A lone tyrosine, the only aromatic residue of the site, lay among aliphatic side chains and acidic loops on the target, a DUF4333 domain-containing protein from Actinomycetota. The binder was an 87-residue helical minibinder. All structures and binding changes were computed predictions, not laboratory measurements.

Target sequence: MRRIAAATMLAVMPLFTLTGCTGSVPKNEVETQIADQLEAQVGQRPDSIECPGDLEAKEGATMRCTLSAGDTKYGVDVQVTKAEGGKAEFDIQVDDAPMN

Starting binder: SEIKELEDLKADIKELIREIAAAGSDKFDYYYKEAKRLLKEAKRLLRRAKKNGGFSKKDKKAYKKLMKDFEGLDLIVQTLFVQHKRQ

Backbone model:
């Protein structure tokens, strides 16, 4: 069975789940979007993503989440690249080495 | 069959090892060693399954853990490959 080659970058738009003036993306939505981005990039989802809280919907806002894959955990740095109307697009960077 | 699935998993682990080796970067040394460890476990389980005509309960649990460990390792390695190519 041939492994899934890394998919080229997909433009994954976050769900339009926020309205009004709220300036954050709910924790569970951030966690889901990180897993969605990974699945789009490499064809599989992590066991879990745990973020410490809601993500500020402001360009440049950052948060560090934890990815679990098997018995190993990795840090994931999240940075907001675009924010409009309480919605955010963000990049993720997974650590080169495990946290533990 | 379970033996066929394990042979396919073993082949997938070998392919991951080849991809890591081809990357040629010290930052993948940890992942290379981990993939080699998974390959040794796959070979061990395959020998036992062939000898016993299938998996014991203990070996079925070990196979499920091996599959999970490989999926996690493959996810991380492929993610790091994409991050490297992007930047």
């Amino acid at each position: 069975m041939r492994r899934i080659a890394a998919a080229t970058m997909l433009a994954v738009m976050p769900l339009f789940t926020l309205t009004g003036c709220t300036g954050s993306v709910p924790k569970n939505e951030v966690e889901t979007q990180i897993a969605d981005q990974l699945e789009a990039q490499v064809g599989q989802r992590p066991d879990s993503i745990e973020c410490p809280g809601d993500l500020e919907a402001k360009e440049g806002a950052t948060m560090r989440c934890t990815l679990s894959a098997g018995d190993t955990k990795y840090g994931v740095d999240v940075q907001v690249t675009k924010a409009e109307g309480g919605k955010a697009e963000f990049d993720i960077q997974v650590d080169d080495a495990p946290m533990n | 069959s379970e033996i066929k699935e394990l042979e396919d998993l073993k082949a997938d682990i070998k392919e991951l090892i080849r991809e890591i080796a081809a990357a040629g970067s010290d930052k993948f040394d940890y992942y290379y060693k981990e993939a080699k460890r998974l390959l040794k476990e796959a070979k061990r389980l395959l020998r036992r399954a062939k000898k016993n005509g299938g998996f014991s309960k203990k070996d079925k649990k070990a196979y499920k853990k091996l599959m999970k460990d490989f999926e996690g390792l493959d996810l991380i390695v492929q993610t790091l490959f994409v991050q490297h190519k992007r930047q």

Each round mutated the reference, the best design up to that point. Mutated positions always belong to the binder, and their contact partners to the target.

Round 1 combined Lys65Ala, Leu80Glu and Gln83Ala in helix 3. Lys65 had formed a salt bridge with target Asp71, Leu80 had rested on Asp96, and Gln83 had touched Gln93 and Val94, hydrogen-bonding to the latter's backbone. With these mutations, predicted binding weakened sharply. No reliable pose emerged, though removing two polar links while placing an acid beside Asp96 was plausibly costly.

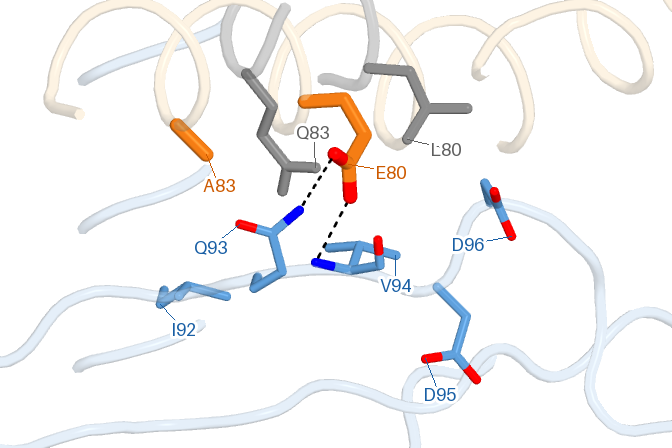
Leu80Glu and Gln83Ala near target Gln93, Val94 and Asp96, with old side chains gray, new ones orange and target residues blue. The close-ups each come from a single predicted structure, whose polar contacts are dashed; the text goes by what most predictions agree on, which may be fewer bonds.

Round 2 tested Lys27Ala and Lys68Arg. Loop residue Lys27 had paired with Asp96, while Lys68 had paired with Asp47 and touched Gly70. The computed verdict was neutral, and the reference stood. Ala27 made no stable contact, and Arg68 kept Gly70 but switched its salt bridge to target Asp71, suggesting that neither original pairing was essential.

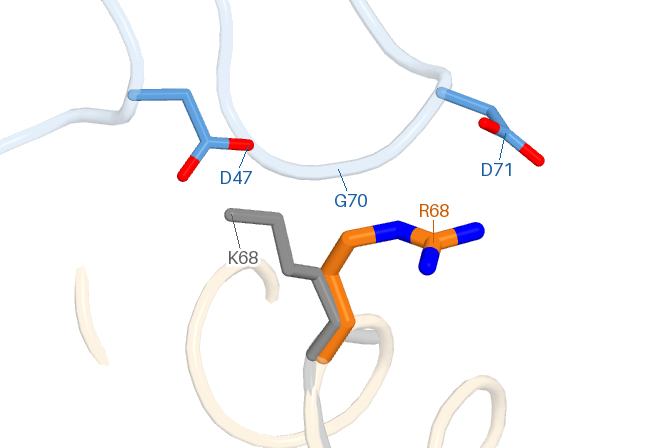
Lys68Arg beside target Asp47, Gly70 and Asp71.

Round 3 introduced Asp12Glu, Glu71Asp and Arg86Lys. Asp12 had lacked steady contacts, the backbone of binder Glu71 had hydrogen-bonded to Gln44, and Arg86 had grazed Gln41. The set appeared inconsequential for predicted binding and was not retained. Lys68 lost Asp47 and Lys86 lost Gln41, but every charge was conserved and the backbone bond survived the shorter side chain.

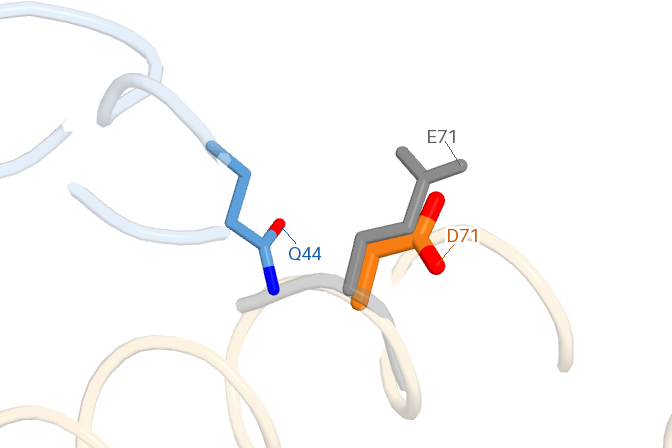
Glu71Asp beside target Gln44.

Round 4 paired Tyr31Arg with Gln83Pro. Tyr31, in helix 2, had lain against target Tyr74 and Asp96 and hydrogen-bonded to the Asp96 backbone, while Gln83 had held Gln93 and Val94. With this pair, modelled binding fell steeply. The pose was too uncertain to interpret, but proline may have distorted helix 3 besides removing the glutamine's hydrogen bond.

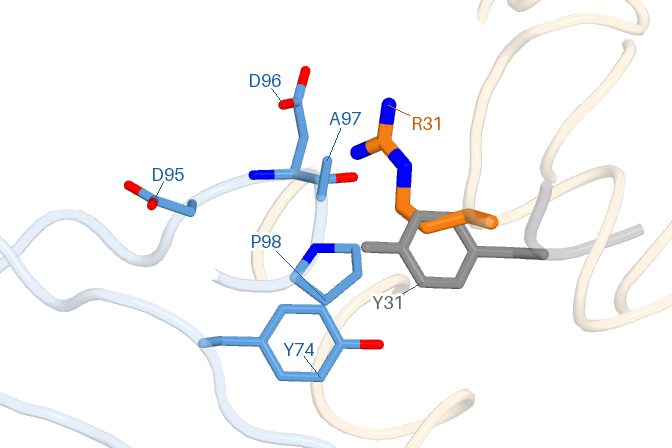
Tyr31Arg near target Tyr74 and Asp96.

Round 5 comprised Asp12Ile, Tyr30Phe and Ile76Lys. Asp12 had been outside the interface, Tyr30 had touched Pro98, and Ile76 had covered Leu67 and target Tyr74. The predicted verdict was a large loss. No dependable complex was obtained; forcing a charged lysine onto a hydrophobic patch was the likeliest cause.

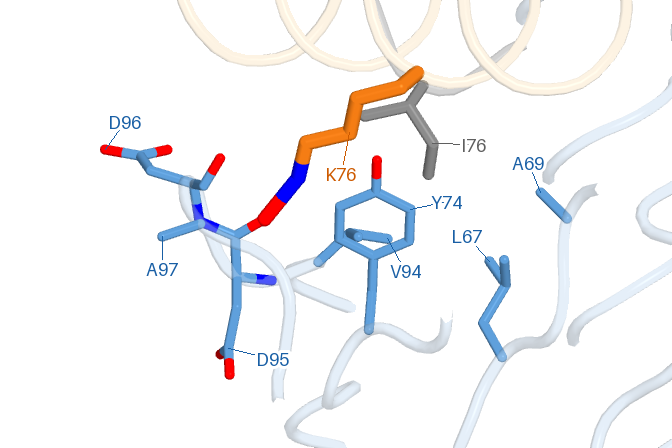
Ile76Lys near target Leu67, Ala69 and Tyr74.

Round 6 made Glu71Met and Gln83Glu, at the positions hydrogen-bonded to Gln44 and Val94, respectively. The pair emerged as a major setback for predicted binding. Met71 only brushed Gln44, and Glu83 kept Gln93 and the hydrogen bond but stopped packing on Val94. A new negative charge near target Asp95 and Asp96 may have contributed.

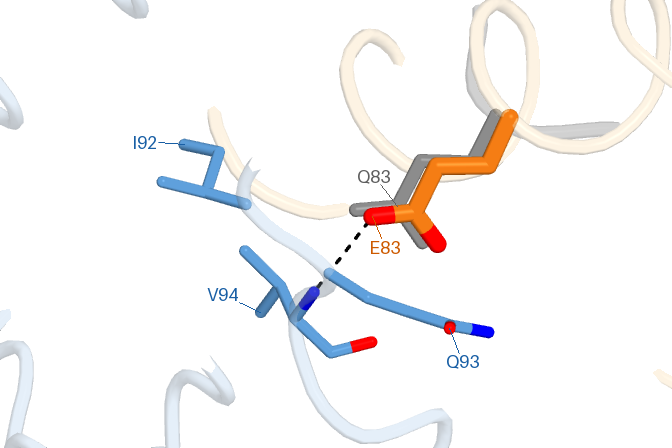
Gln83Glu beside target Gln93 and Val94.

Round 7 joined Ala23Val, in helix 1, with Thr79Val. Ala23 had made no lasting contact, whereas Thr79 had sat against Leu38 and Val94. With these mutations, predicted binding improved, and the design became the reference. Val23 remained off the interface, while Val79 added Val42 to its partners; Leu75 also gained Arg45, and Ile76 lost Leu67. Exchanging a hydroxyl for a methyl probably suited these nonpolar surroundings.

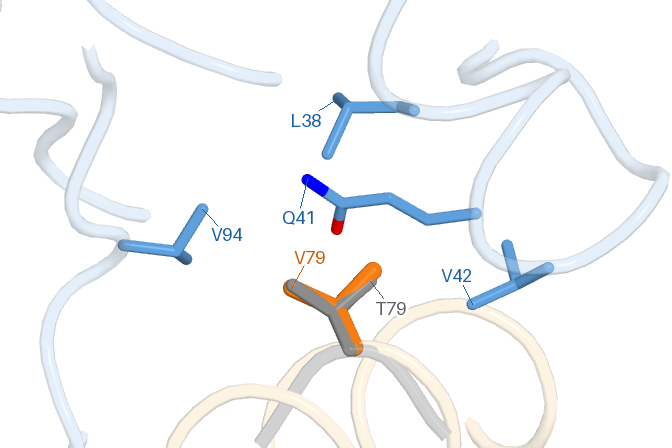
Thr79Val among target Leu38, Val42 and Val94.

Round 8 tested Lys65Val, Ile76Leu and Val82Met. Lys65 had paired with target Asp71, Ile76 had touched target Tyr74, and Val82 had skimmed Gln41 and Val42. The computed result was a heavy loss. Leu76 kept the tyrosine and Met82 settled on Gln41, but the salt bridge vanished, as did the contact of Leu75 with Arg45. These changes only partly explained so large a drop.

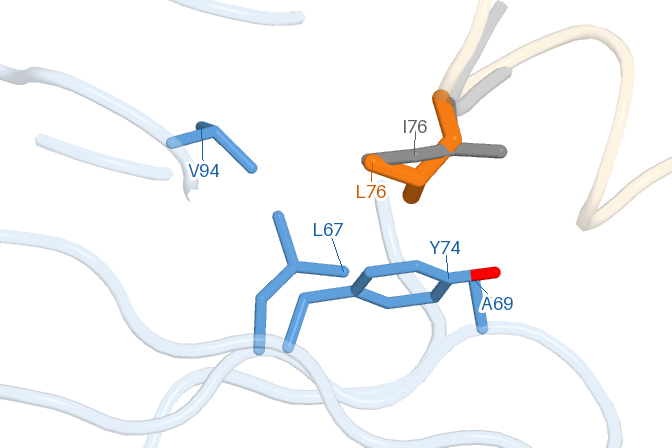
Ile76Leu near target Leu67 and Tyr74.

Round 9 combined Tyr31Ser, Glu71Lys and Leu75Phe. Tyr31 had engaged target Tyr74 and Asp96, binder Glu71 by then only grazed Gln44, and Leu75 had lain along Gln44, Arg45 and Pro46. The combination proved a gain for predicted binding and became the reference. Ser31 and Lys71 made no steady contacts, but Phe75 kept the leucine's partners and also reached Leu38, Val42 and Leu67. Tyr30 gained Ala97, and Lys68 formed a salt bridge with target Asp71. The larger ring probably filled a hydrophobic hollow, although its effect was not isolated.

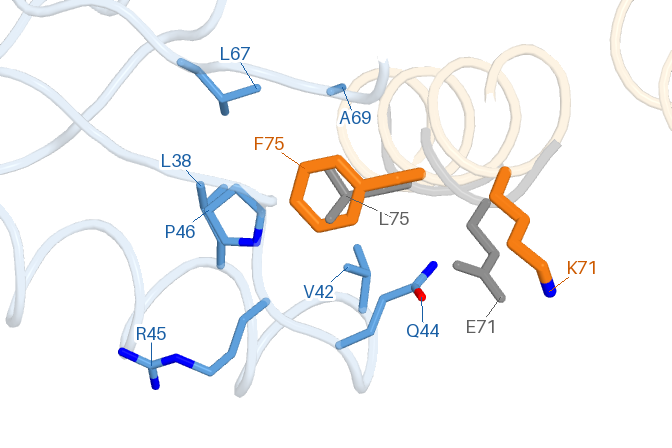
Leu75Phe and Glu71Lys near target Leu38, Val42, Gln44, Pro46 and Leu67.

Round 10 introduced Lys71Glu, Phe75Met and Arg86Lys. Lys71 had lacked a partner, Phe75 had filled the hollow, and Arg86 had lightly touched Gln41 and Ile92. With this set, modelled binding weakened greatly. Binder Glu71 regained its backbone bond to Gln44, but Met75 missed Val42 and Leu67. The pose shifted, bringing Lys10 and Lys14 to target Asp71 and pulling Tyr30 off Ala97 and Pro98. Flexible methionine apparently anchored the helix less well than the ring.

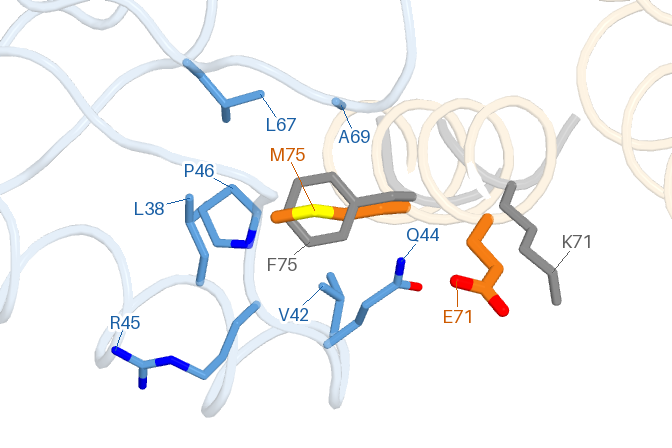
Phe75Met and Lys71Glu near target Val42, Gln44 and Leu67.

Round 11 paired Gly72Tyr with Leu80Tyr. Gly72 had just reached target Ala69 and Gly70, and Leu80 had rested on Asp96. The predicted verdict was a large loss. Tyr72 packed on Asp47, Ala69 and Gly70 and hydrogen-bonded to Asp47, while Tyr80 kept Asp96. However, Lys68 no longer packed on Gly70 or target Asp71, suggesting that added bulk crowded the helix away from that loop.

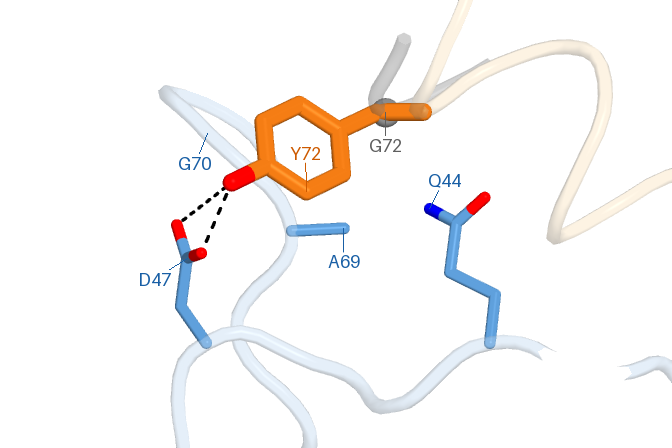
Gly72Tyr beside target Asp47, Ala69 and Gly70.

Round 12 made Gly72Pro and Phe75Val, replacing the glycine next to target Ala69 and Gly70 and the ring in the hollow. The pair amounted to a severe loss for predicted binding. Pro72 packed on both neighbors and Ile76 regained Leu67, but Val75 reached only Gln44, and Lys68 again lost its packing. An emptied hollow and a proline within the helix were both plausible causes.

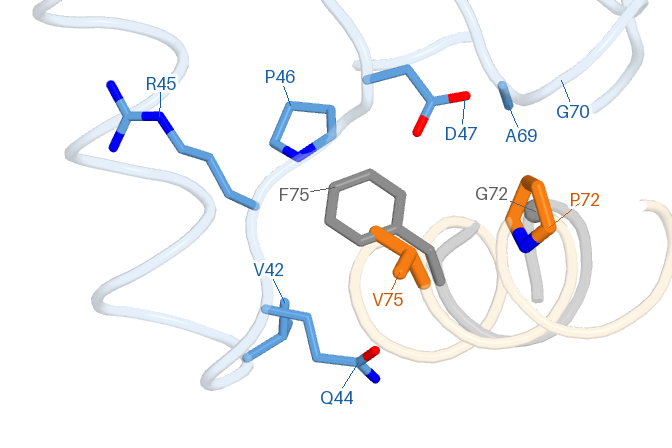
Phe75Val and Gly72Pro near target Gln44, Ala69 and Gly70.

Round 13 tested Ile76Met and Gln78Val. Ile76 had contacted target Ala69 and Tyr74, and Gln78 had touched Val42. With these mutations, predicted binding weakened. Met76 added Leu67 and Val78 kept Val42, yet Phe75 lost Leu38, so the new side chains may have unseated the ring.

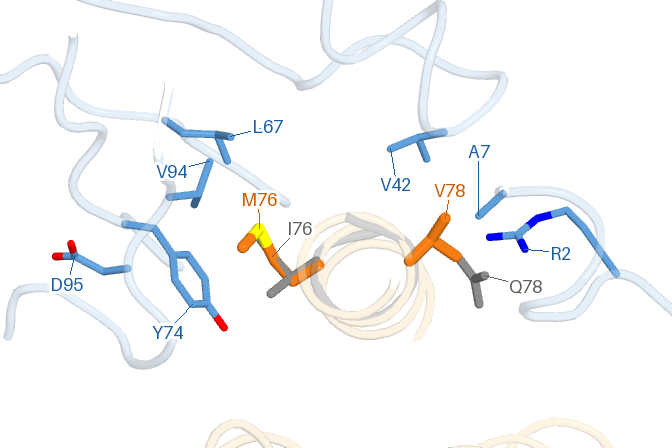
Ile76Met and Gln78Val near target Val42, Leu67 and Tyr74, with the old binder superposed on the new pose.

Round 14 comprised Lys27Ile, Tyr30Gly and Phe75Leu. Lys27 had only brushed Asp96, Tyr30 had covered Ala97 and Pro98, and Phe75 had spanned the hollow. The computed outcome was a marked loss. Ile27 and Gly30 made only glancing contacts, Leu75 fell short of Leu38, Val42 and Leu67, Lys68 lost its salt bridge, and Ile76 left target Ala69. Removing two aromatic rings probably sacrificed too much packing.

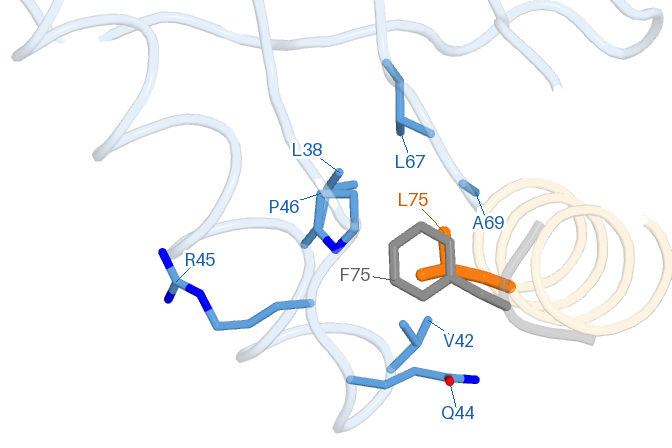
Phe75Leu near target Leu38, Val42, Pro46 and Leu67.

Round 15 introduced Asp29Asn, Tyr32Met and Asp69Gln. The first two positions had no stable partners, while binder Asp69 had sat near the like charge of target Asp71. The set left predicted binding essentially unchanged and was not adopted. Gln69 hydrogen-bonded to that aspartate, but Lys65 lost its salt bridge to it, perhaps cancelling the relief from repulsion.

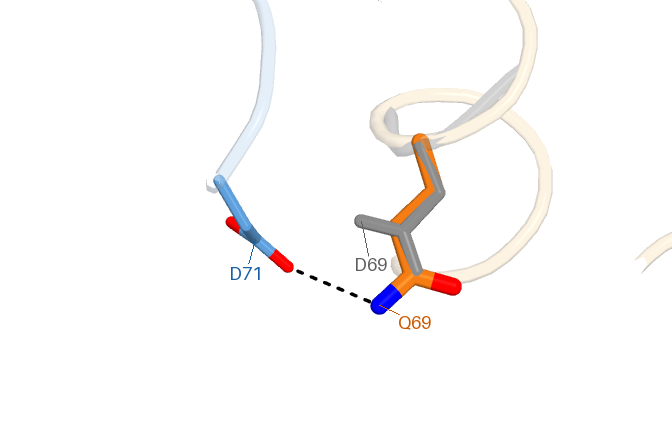
Asp69Gln beside target Asp71.

Round 16 combined Tyr30Met, Phe75Leu and Leu80Glu. Tyr30 had lain on Ala97 and Pro98, Phe75 in the hollow, and Leu80 on Asp96. With these mutations, modelled binding dropped sharply. Met30 kept only Pro98, Leu75 retreated to Gln44, Arg45 and Pro46, and Glu80 placed a like charge beside Asp96. Binder Asp74 gained a hydrogen bond to Gln44, but Lys68 lost its salt bridge. Reduced packing and repulsion probably acted together.

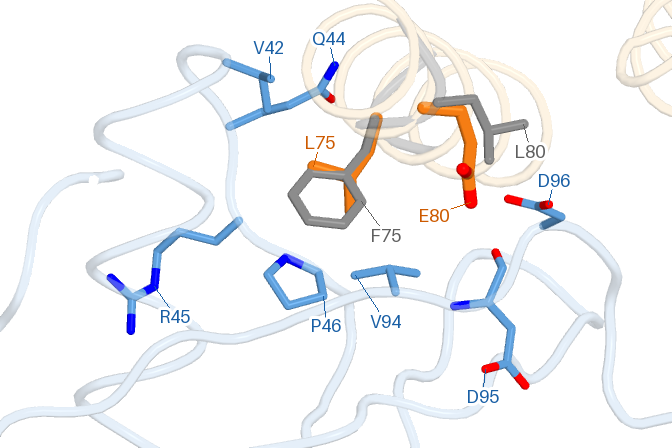
Phe75Leu and Leu80Glu near target Val42, Pro46 and Asp96, with the old binder superposed on the new pose.

The best design was that of round 9, carrying Ala23Val, Tyr31Ser, Glu71Lys, Leu75Phe and Thr79Val. Its interface was confidently modelled, and its predicted binding far exceeded that of the start.

Final binder: SEIKELEDLKADIKELIREIAAVGSDKFDYSYKEAKRLLKEAKRLLRRAKKNGGFSKKDKKAYKKLMKDFKGLDFIVQVLFVQHKRQ

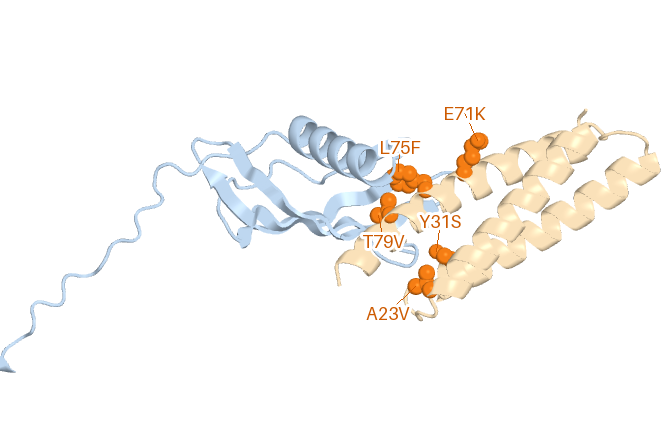
The final complex, with the target pale blue, the binder pale orange and side chains differing from the start as orange spheres.

Overall, the predictions favored a hydrophobic face on binder helix 3: phenylalanine at 75 reaching target Leu38, Val42 and Leu67, valine at 79 against Leu38, Val42 and Val94, and isoleucine at 76 on the target's Tyr74. Around this core, they favored binder Gln83 bonded to the Val94 backbone, Tyr30 over Pro98, Leu80 on Asp96, and positive side chains at 65 and 68 facing target Asp71. The binder's Lys27 and Tyr31 appeared dispensable. Although no mutation was tested alone, the predictions disfavored smaller or more flexible residues at 75, lysine at 76, acids at 80 or 83, proline within helix 3, and bulk in place of Gly72.